Editing a nanobody against a DsrE family protein

The target is a DsrE family protein from Geovibrionaceae: MTDQTIVVHLSSDDPYKAGKAIRFAKRSLDHAEQSVIYLSAQGVKVVQRSSGGFTIPGTETNSLDAIREFLKDGGQIYAGKDCLKIFQIQPTDIIAGCEQADPAITFKYLMAENTKMISW

The starting nanobody, numbered sequentially like the target, is: DVQLVESGGGSVQAGGSLRLSCAASGRTGGIFAMAWFRQAPGKEREFVVAIDLRDGGTSYADSVKGRFTISVDNAKDTVYLQMNSLKPEDTAVYYCAALAIRENEGRVSVYWGLGTQVTVSS

Predicted starting complex, target first:
């Protein structure tokens, strides 16, 4: 087990891209000290509760259930604050445990020595 | 493969203004965020401001909010930092940073400029 932080940047709500990003972030909890999902652009829709989520391709798992499990298991999720406003997503309509953030959060993580980031 | 070049630094009296520029060149197509950091002698490099180039969202450190403004010229791959009401504690080397996505792998890389000195005398 390493002291590594994995940051998954998700900018799309496409079920294939978002499903892969969520599964990668969940799997990263087993191999890294921290696993973080940063949502921007259309990706912020992925944590919108009222959407009902989607079935993650290649599984029988609902995306919102996977996100809740990720958070329960110690994962962290940040949703771009301005992106939420653009899509008119109210703070009360995002999954509990997700934080609202600005672009500074990605630079904060990348300045840490043991951080890797991958984007979908 | 991305090069960042800062300019516009210099010396100014407290209360004055400076405008920094950061020009990106090379393989710039994947850049999705840019930022300014600063480092004073004997201190750690600290965050100043960032902009998300896809939605225009910005974030400012509390110490500069209301005094500094970031803007971008998409046509020239250039970001600007307008610094007003400068204080001696703003004295530092200012660094430009960019986040870029590499094609085909989705990996995000961080690029740094060499920095430009800003000196604010009281």
């Amino acid at each position: 087990m390493t002291d590594q932080t994995i940051v998954v940047h998700l900018s799309s709500d496409d079920p294939y891209k978002a499903g892969k990003a969520i599964r990668f972030a969940k799997r990263s909890l087993d191999h890294a000290e921290q696993s973080v999902i940063y949502l921007s652009a259309q990706g912020v829709k992925v944590v919108q509760r009222s959407s009902g989520g989607f079935t993650i391709p290649g599984t029988e798992t609902n995306s919102l259930d996977a996100i809740r499990e990720f958070l329960k298991d110690g994962g962290q999720i940040y949703a771009g604050k301005d992106c939420l406003k653009i899509f008119q997503i109210q703070p009360t309509d995002i999954i509990a445990g997700c934080e609202q953030a600005d672009p500074a959060i990605t630079f904060k993580y990348l300045m840490a020595e043991n951080t890797k980031m991958i984007s979908w | 493969d991305v090069q960042l070049v800062e300019s516009g630094g210099g010396s100014v009296q407290a209360g004055g203004s400076l405008r920094l520029s950061c020009a990106a060149s090379g393989r710039t197509g994947g850049i999705f965020a840019m930022a300014w950091f600063r480092q004073a002698p004997g201190k750690e490099r600290e965050f100043v401001v960032a902009i998300d180039l896809r939605d225009g969202g910005t974030s400012y450190a509390d110490s500069v909010k209301g005094r500094f403004t970031i803007s971008v010229d998409n046509a020239k791959d250039t970001v600007y930092l307008q610094m007003n009401s400068l204080k001696p504690e703003d004295t530092a080397v200012y660094y430009c940073a960019a986040l870029a996505i590499r094609e085909n792998e989705g990996r995000v890389s961080v690029y740094w400029g060499l920095g430009t000195q800003v000196t604010v005398s009281s």

All structures and binding effects here are computed predictions, not experimental findings.

Does A33S+G57P cost us any predicted binding? Binder Ala33 in CDR1 rests on target Phe107, while Gly57 in CDR2 grazes target Asp82 and Pro103. No, predicted binding improves, and this becomes the best design so far. Ser33 only brushes Phe107, but Pro57 packs against target Asp82, Cys83 and Ile86. Proline may help by adding surface and stiffening the loop, though the edits are not tested separately.

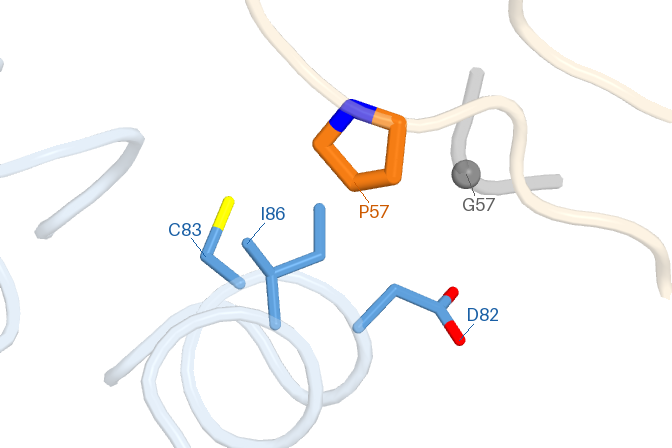
G57P beside target Asp82, Cys83 and Ile86, with the old side chain gray, the new one orange and target residues blue. In every panel, a dashed line is a polar contact in that particular model; the discussion ignores those that don't recur across predictions.

Does S33R+A50T+P57T+L99F impair modelled binding? Binder Ser33 and CDR3's Leu99 meet target Phe107, Ala50 sits on target Pro103, and Pro57 has its new contacts. Yes, predicted binding falls sharply, and the variant cannot be placed reliably. Larger side chains may crowd Phe107 and Pro103.

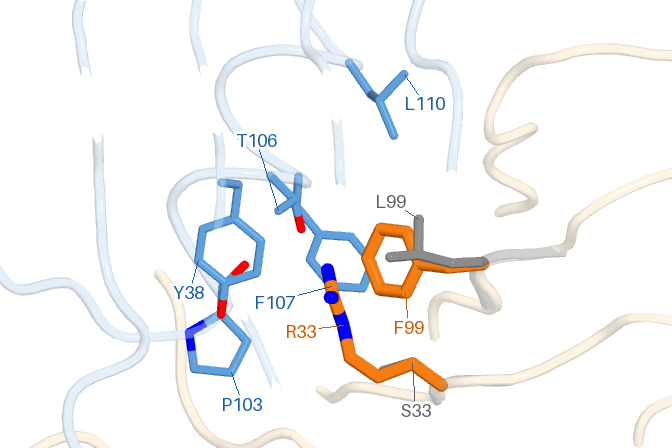
L99F and S33R overlaid on the earlier pose, near target Tyr38, Pro103 and Phe107.

Is A50R+P57K+S59D+L99I predicted to be a tighter or a looser binder? This revisits binder Ala50, Pro57 and Leu99, and adds Ser59, which hydrogen-bonds to target Asp82. Much looser, by prediction, with no dependable pose. Arginine may not fit in alanine's space, and aspartate could repel Asp82.

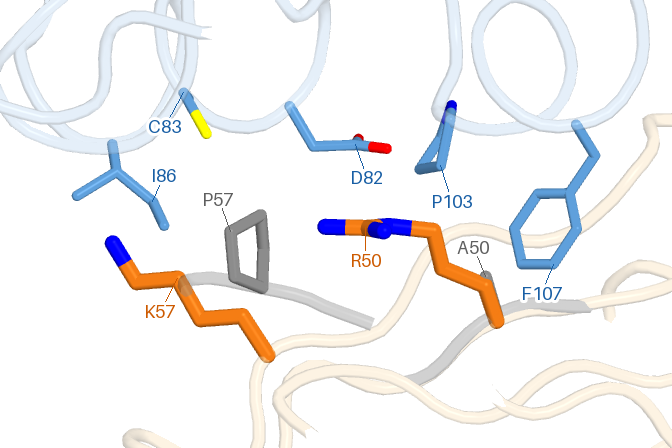
A50R and P57K overlaid on the earlier pose, near target Asp82, Ile86 and Pro103.

Is E105Q+R107T predicted to bind better or worse than the best design so far? In CDR3, Glu105 skims target Ile118, and Arg107 lies near the similarly charged target Lys116. Neither; predicted binding is about the same. Gln105 makes no lasting contact and Thr107 just reaches target Met117, so the two charges seem to matter little.

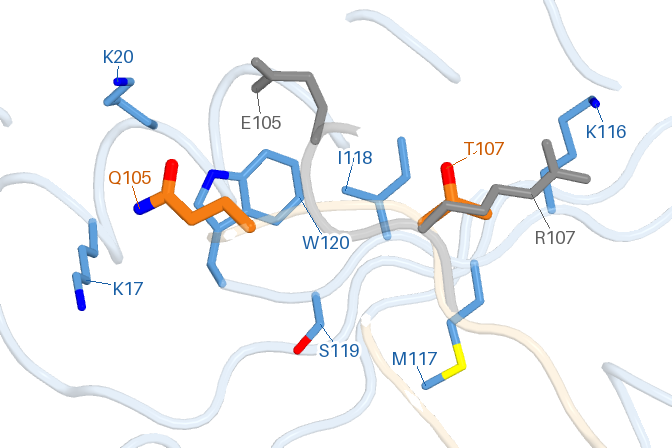
R107T and E105Q near target Lys116, Met117 and Ile118.

Is computed binding impaired by G106H? Binder Gly106 forms a backbone hydrogen bond with Ser119 on a target strand. No, predicted binding is preserved. Histidine keeps that bond, adds another to the Ser119 backbone and lies against target Ile118 and Trp120. These contacts bring no clear gain, so glycine stays.

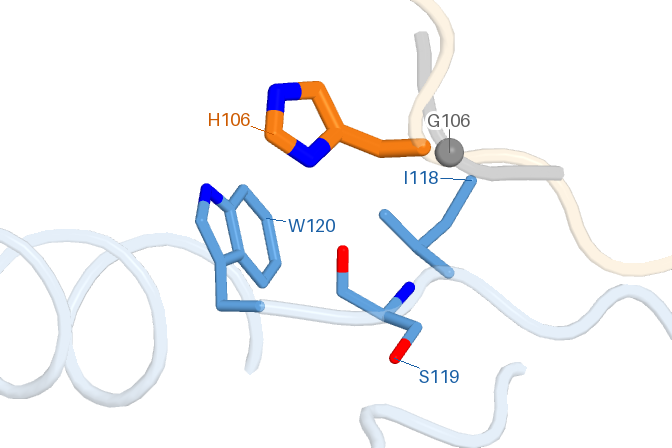
G106H beside target Ile118, Ser119 and Trp120.

If only improvements count, does I101Y+R107I qualify? Binder Ile101 packs against target Ser119, and Arg107 is still near target Lys116. It doesn't; predicted binding drops and the pose is uncertain. Since Arg107 was replaceable earlier, the bulky tyrosine is the likelier cause.

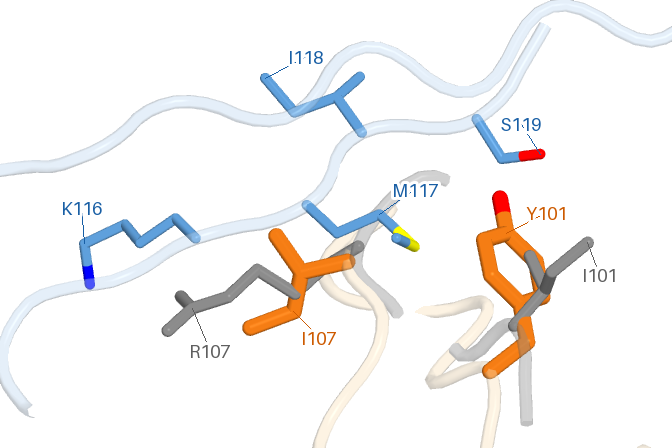
R107I and I101Y near target Lys116, Met117 and Ser119.

Is there an expected binding cost to F32Y+D55F+L99F+G106S? Binder Phe32 leans on target His9, Asp55 grazes target Ala41 and Gln42, Leu99 contacts target Phe107, and Gly106 bonds to target Ser119. Yes, a large one is predicted. With no trustworthy pose, no single edit can be blamed, although L99F has now appeared in two poor variants.

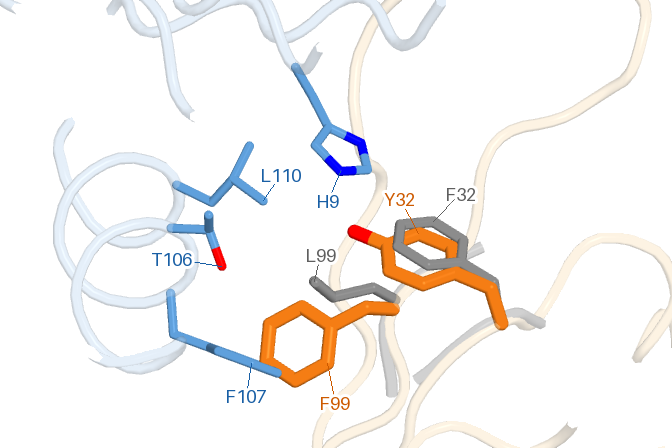
F32Y and L99F overlaid on the earlier pose, near target His9 and Phe107.

Does A35M+G106T weaken modelled binding? Binder Ala35 sits against target Phe107, and Gly106 pairs with the target strand. Yes, the predicted loss is large and no clear pose emerges. Methionine may be too long beside the ring, or branched threonine may strain the backbone pairing.

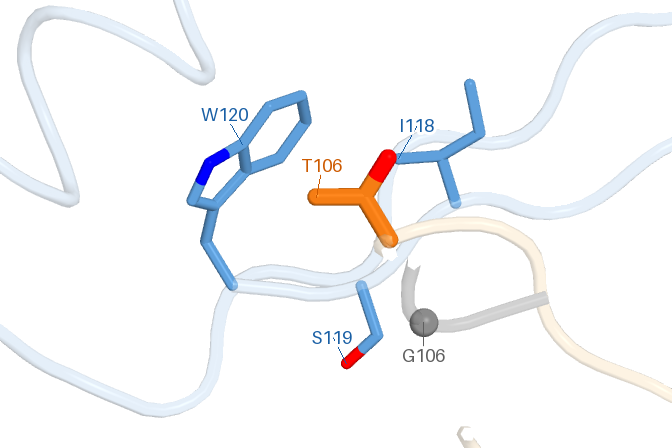
G106T beside target Ile118, Ser119 and Trp120.

Is A35L+P57V+L99N+E105T predicted to bind more tightly or more loosely? Binder Ala35 and Leu99 both touch target Phe107, Pro57 meets the target helix at Asp82, and Glu105 brushes target Ile118. Far more loosely, according to the prediction, and its placement is unclear. Crowding Phe107 while giving it a polar neighbor could spoil the hydrophobic fit.

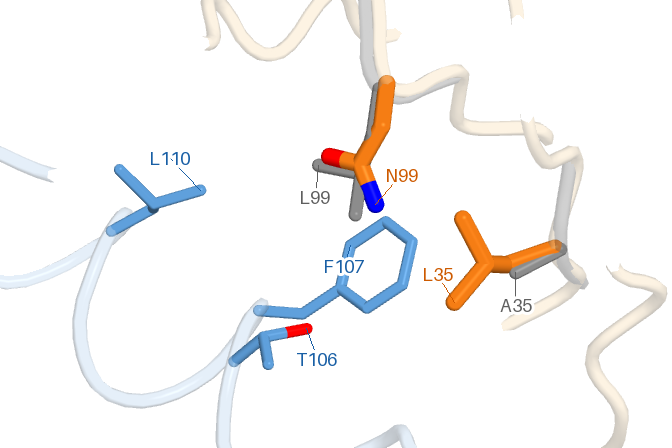
L99N and A35L overlaid on the earlier pose, near target Thr106, Phe107 and Leu110.

Would P57L+L99K+E105D+R107Y do better or worse? Binder Pro57 and Leu99 pack against target helices, while Glu105 and Arg107 lie loosely near target Ile118 and Lys116. Predicted binding is much worse, without a reliable pose. Burying lysine's charge beside target Phe107 is one plausible cause, and losing proline's rigidity is another.

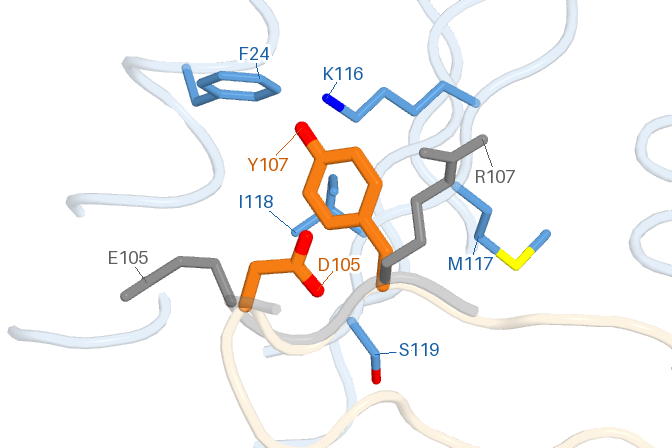
R107Y and E105D overlaid on the earlier pose, near target Lys116, Met117 and Ile118.

Is computed binding harmed by F32N+G106W? Binder Phe32 covers target His9, and Gly106 bonds to target Ser119. Yes, severely in the prediction, and the pose is unresolved. Asparagine gives up aromatic packing, and tryptophan may be too large even where histidine fits.

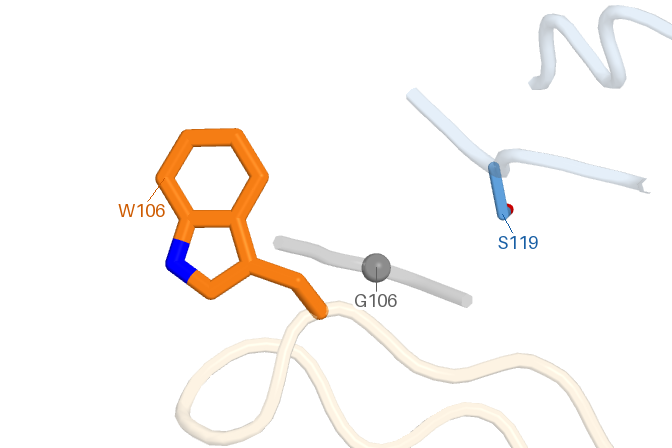
G106W overlaid on the earlier pose, beside target Ser119.

Does D52E+D55F+R107L+V110L earn a place by improving modelled binding? In CDR2, Asp52 has no stable contact and Asp55 grazes target Ala41 and Gln42. In CDR3, Arg107 is near target Lys116, and Val110 touches target Phe107 and Leu110. It does; predicted binding rises greatly, making this the best design so far.

The longer Glu52 hydrogen-bonds to target Tyr38 and packs against it and Pro103. Phe55 settles among target Ala41, Gln42, Ile86 and Phe87, while Pro57 lets go of Cys83 and Ile86. Binder Leu107 makes only light contact, and binder Leu110 keeps valine's partners. The CDR2 edits look most influential, with a ring replacing a charge on a largely nonpolar patch, but neither is isolated.

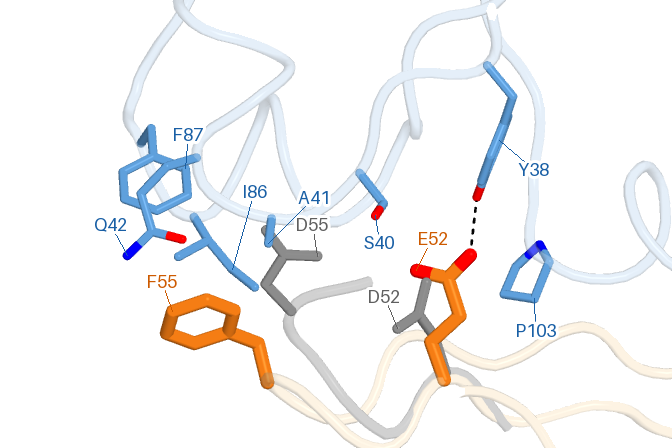
D55F and D52E near target Tyr38, Gln42, Ile86 and Phe87, with the old binder overlaid on the new pose.

Do we give up any computed binding with F32N+F55I? Binder Phe32 rests on target His9, and Phe55 fills the patch by target Ile86 and Phe87. Yes, a great deal is predicted to go, along with any dependable pose. Both rings may matter, but F32N also appeared in an earlier poor variant and could account for this alone.

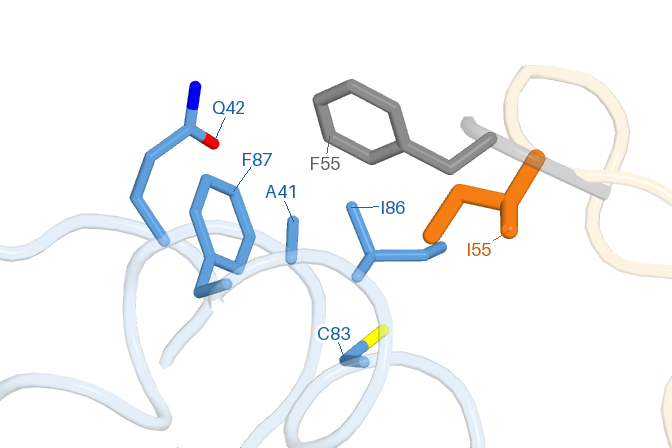
F55I overlaid on the earlier pose, near target Ala41, Gln42, Ile86 and Phe87.

Is F55S+S59D expected to impair binding? Binder Phe55 occupies that same patch, and Ser59 now hydrogen-bonds to target Asp102. Yes, predicted binding is far weaker. Ser55 holds no steady contact. Asp59 bonds to the backbone of target Ala104 but puts a negative charge beside Asp102. Lost packing and repulsion probably both contribute.

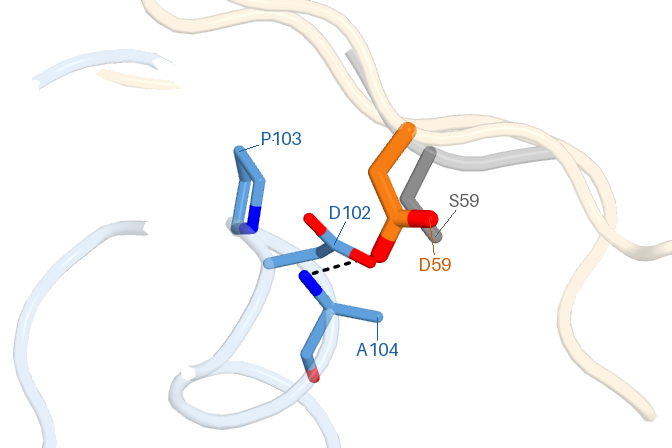
S59D beside target Asp102, Pro103 and Ala104.

Is the R54K variant modelled as tighter or looser? Binder Arg54 in CDR2 hydrogen-bonds to target Gln42. Neither; its predicted affinity roughly matches the best design so far. Lysine keeps the charge and the bond and also touches target Ala41, so it seems an even trade. Arginine stays.

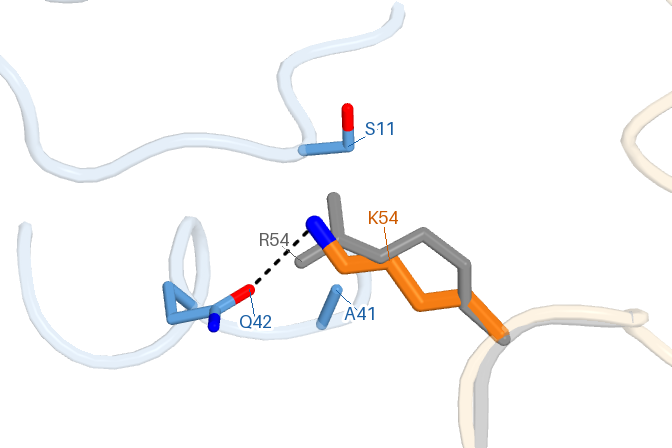
R54K near target Ser11, Ala41 and Gln42.

Would A35L+T58H+G106R+L110S be predicted to bind better or worse? Binder Ala35 and Leu110 pack on target Phe107, Thr58 skims target Asp82, Asp102 and Pro103, and Gly106 bonds to target Ser119. Much worse, the prediction says. Arg106 keeps the backbone bond and His58 makes little contact. Leu35 reaches target Phe107 and Met111, but Ser110 leaves Phe107, as does binder Ser33. Disturbed packing around that ring is a likely explanation.

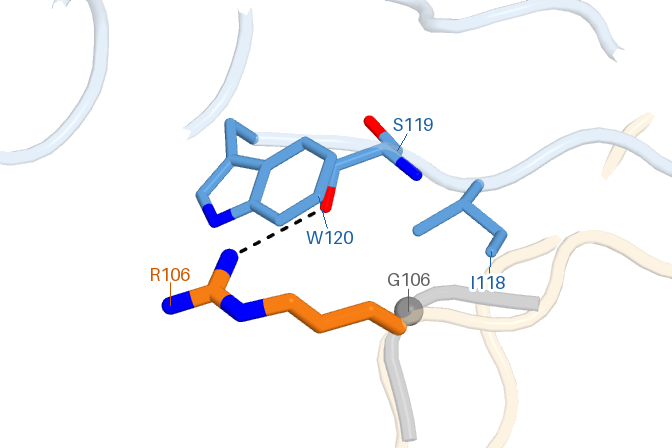
G106R beside target Ile118, Ser119 and Trp120.

Is computed binding impaired by I101T? Binder Ile101 presses against target Ser119. Not at all; predicted binding is enhanced, and this becomes the best design so far. Threonine only brushes Ser119, yet binder Glu105 now packs against target Trp120, Val108 against target Ile118, and Arg54 against target Ala41. A smaller residue may let CDR3 settle along the strand, which fits the loss seen in the tyrosine variant.

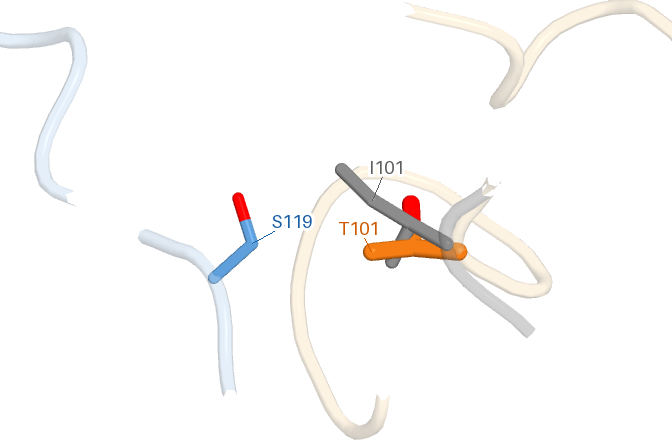
I101T beside target Ser119.

Does R54S count as an improvement? Binder Arg54 hydrogen-bonds to target Gln42 and the Ser11 backbone, and rests on Ala41. It doesn't; predicted binding is essentially flat, and the edit is not kept. Serine merely grazes Ala41, so arginine's hydrogen bonds appear to be worth little.

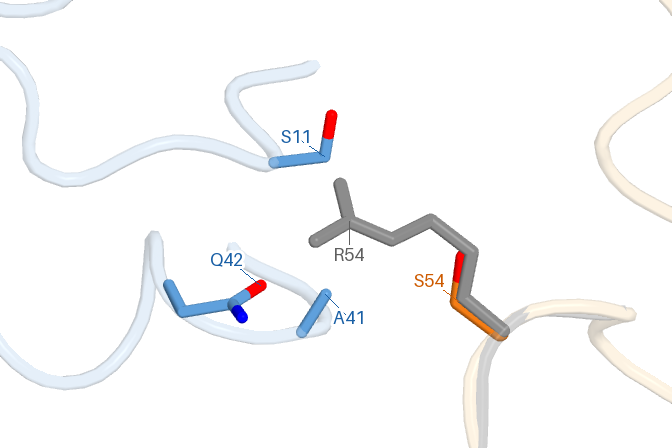
R54S near target Ser11, Ala41 and Gln42.

The best design overall carries A33S+D52E+D55F+G57P+I101T+R107L+V110L. It is predicted to bind far better than the start, with a confidently modelled interface.

Its sequence is: DVQLVESGGGSVQAGGSLRLSCAASGRTGGIFSMAWFRQAPGKEREFVVAIELRFGPTSYADSVKGRFTISVDNAKDTVYLQMNSLKPEDTAVYYCAALATRENEGLVSLYWGLGTQVTVSS

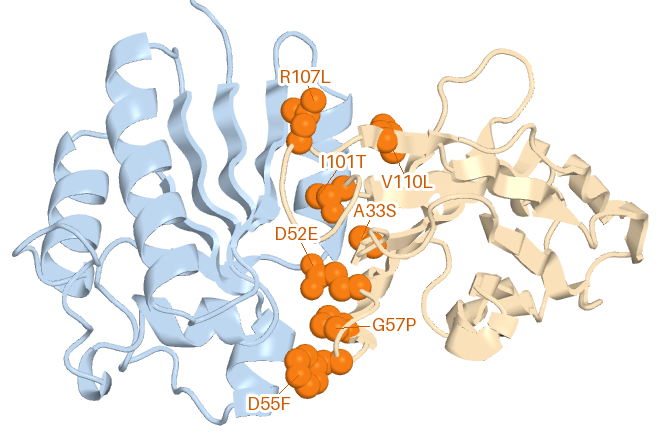
The final complex, with the target pale blue, the binder pale orange and the changed side chains as orange spheres.

The predictions favor a snug, mostly nonpolar cradle for target Phe107: small residues at binder positions 33, 35 and 50, and leucines at 99 and 110, with framework Phe37 and Trp112 covering target Met111. Every variant that enlarges Ala35 or replaces Leu99 or Phe32, the partner of target His9, fares badly, though always alongside other edits.

In CDR2, they favor glutamate at 52 to reach target Tyr38, an aromatic ring at 55 for target Ile86 and Phe87, proline at 57, and neutral serine at 59 beside target Asp102. In CDR3, they favor backbone bonds from binder Gly106 and Val108 to target Ser119 and Met117, with a modest threonine at 101. Binder positions 54, 105 and 107 look more forgiving. The changes to avoid are bulk or charge around target Phe107, a large ring at binder position 101, and an acid facing target Asp102.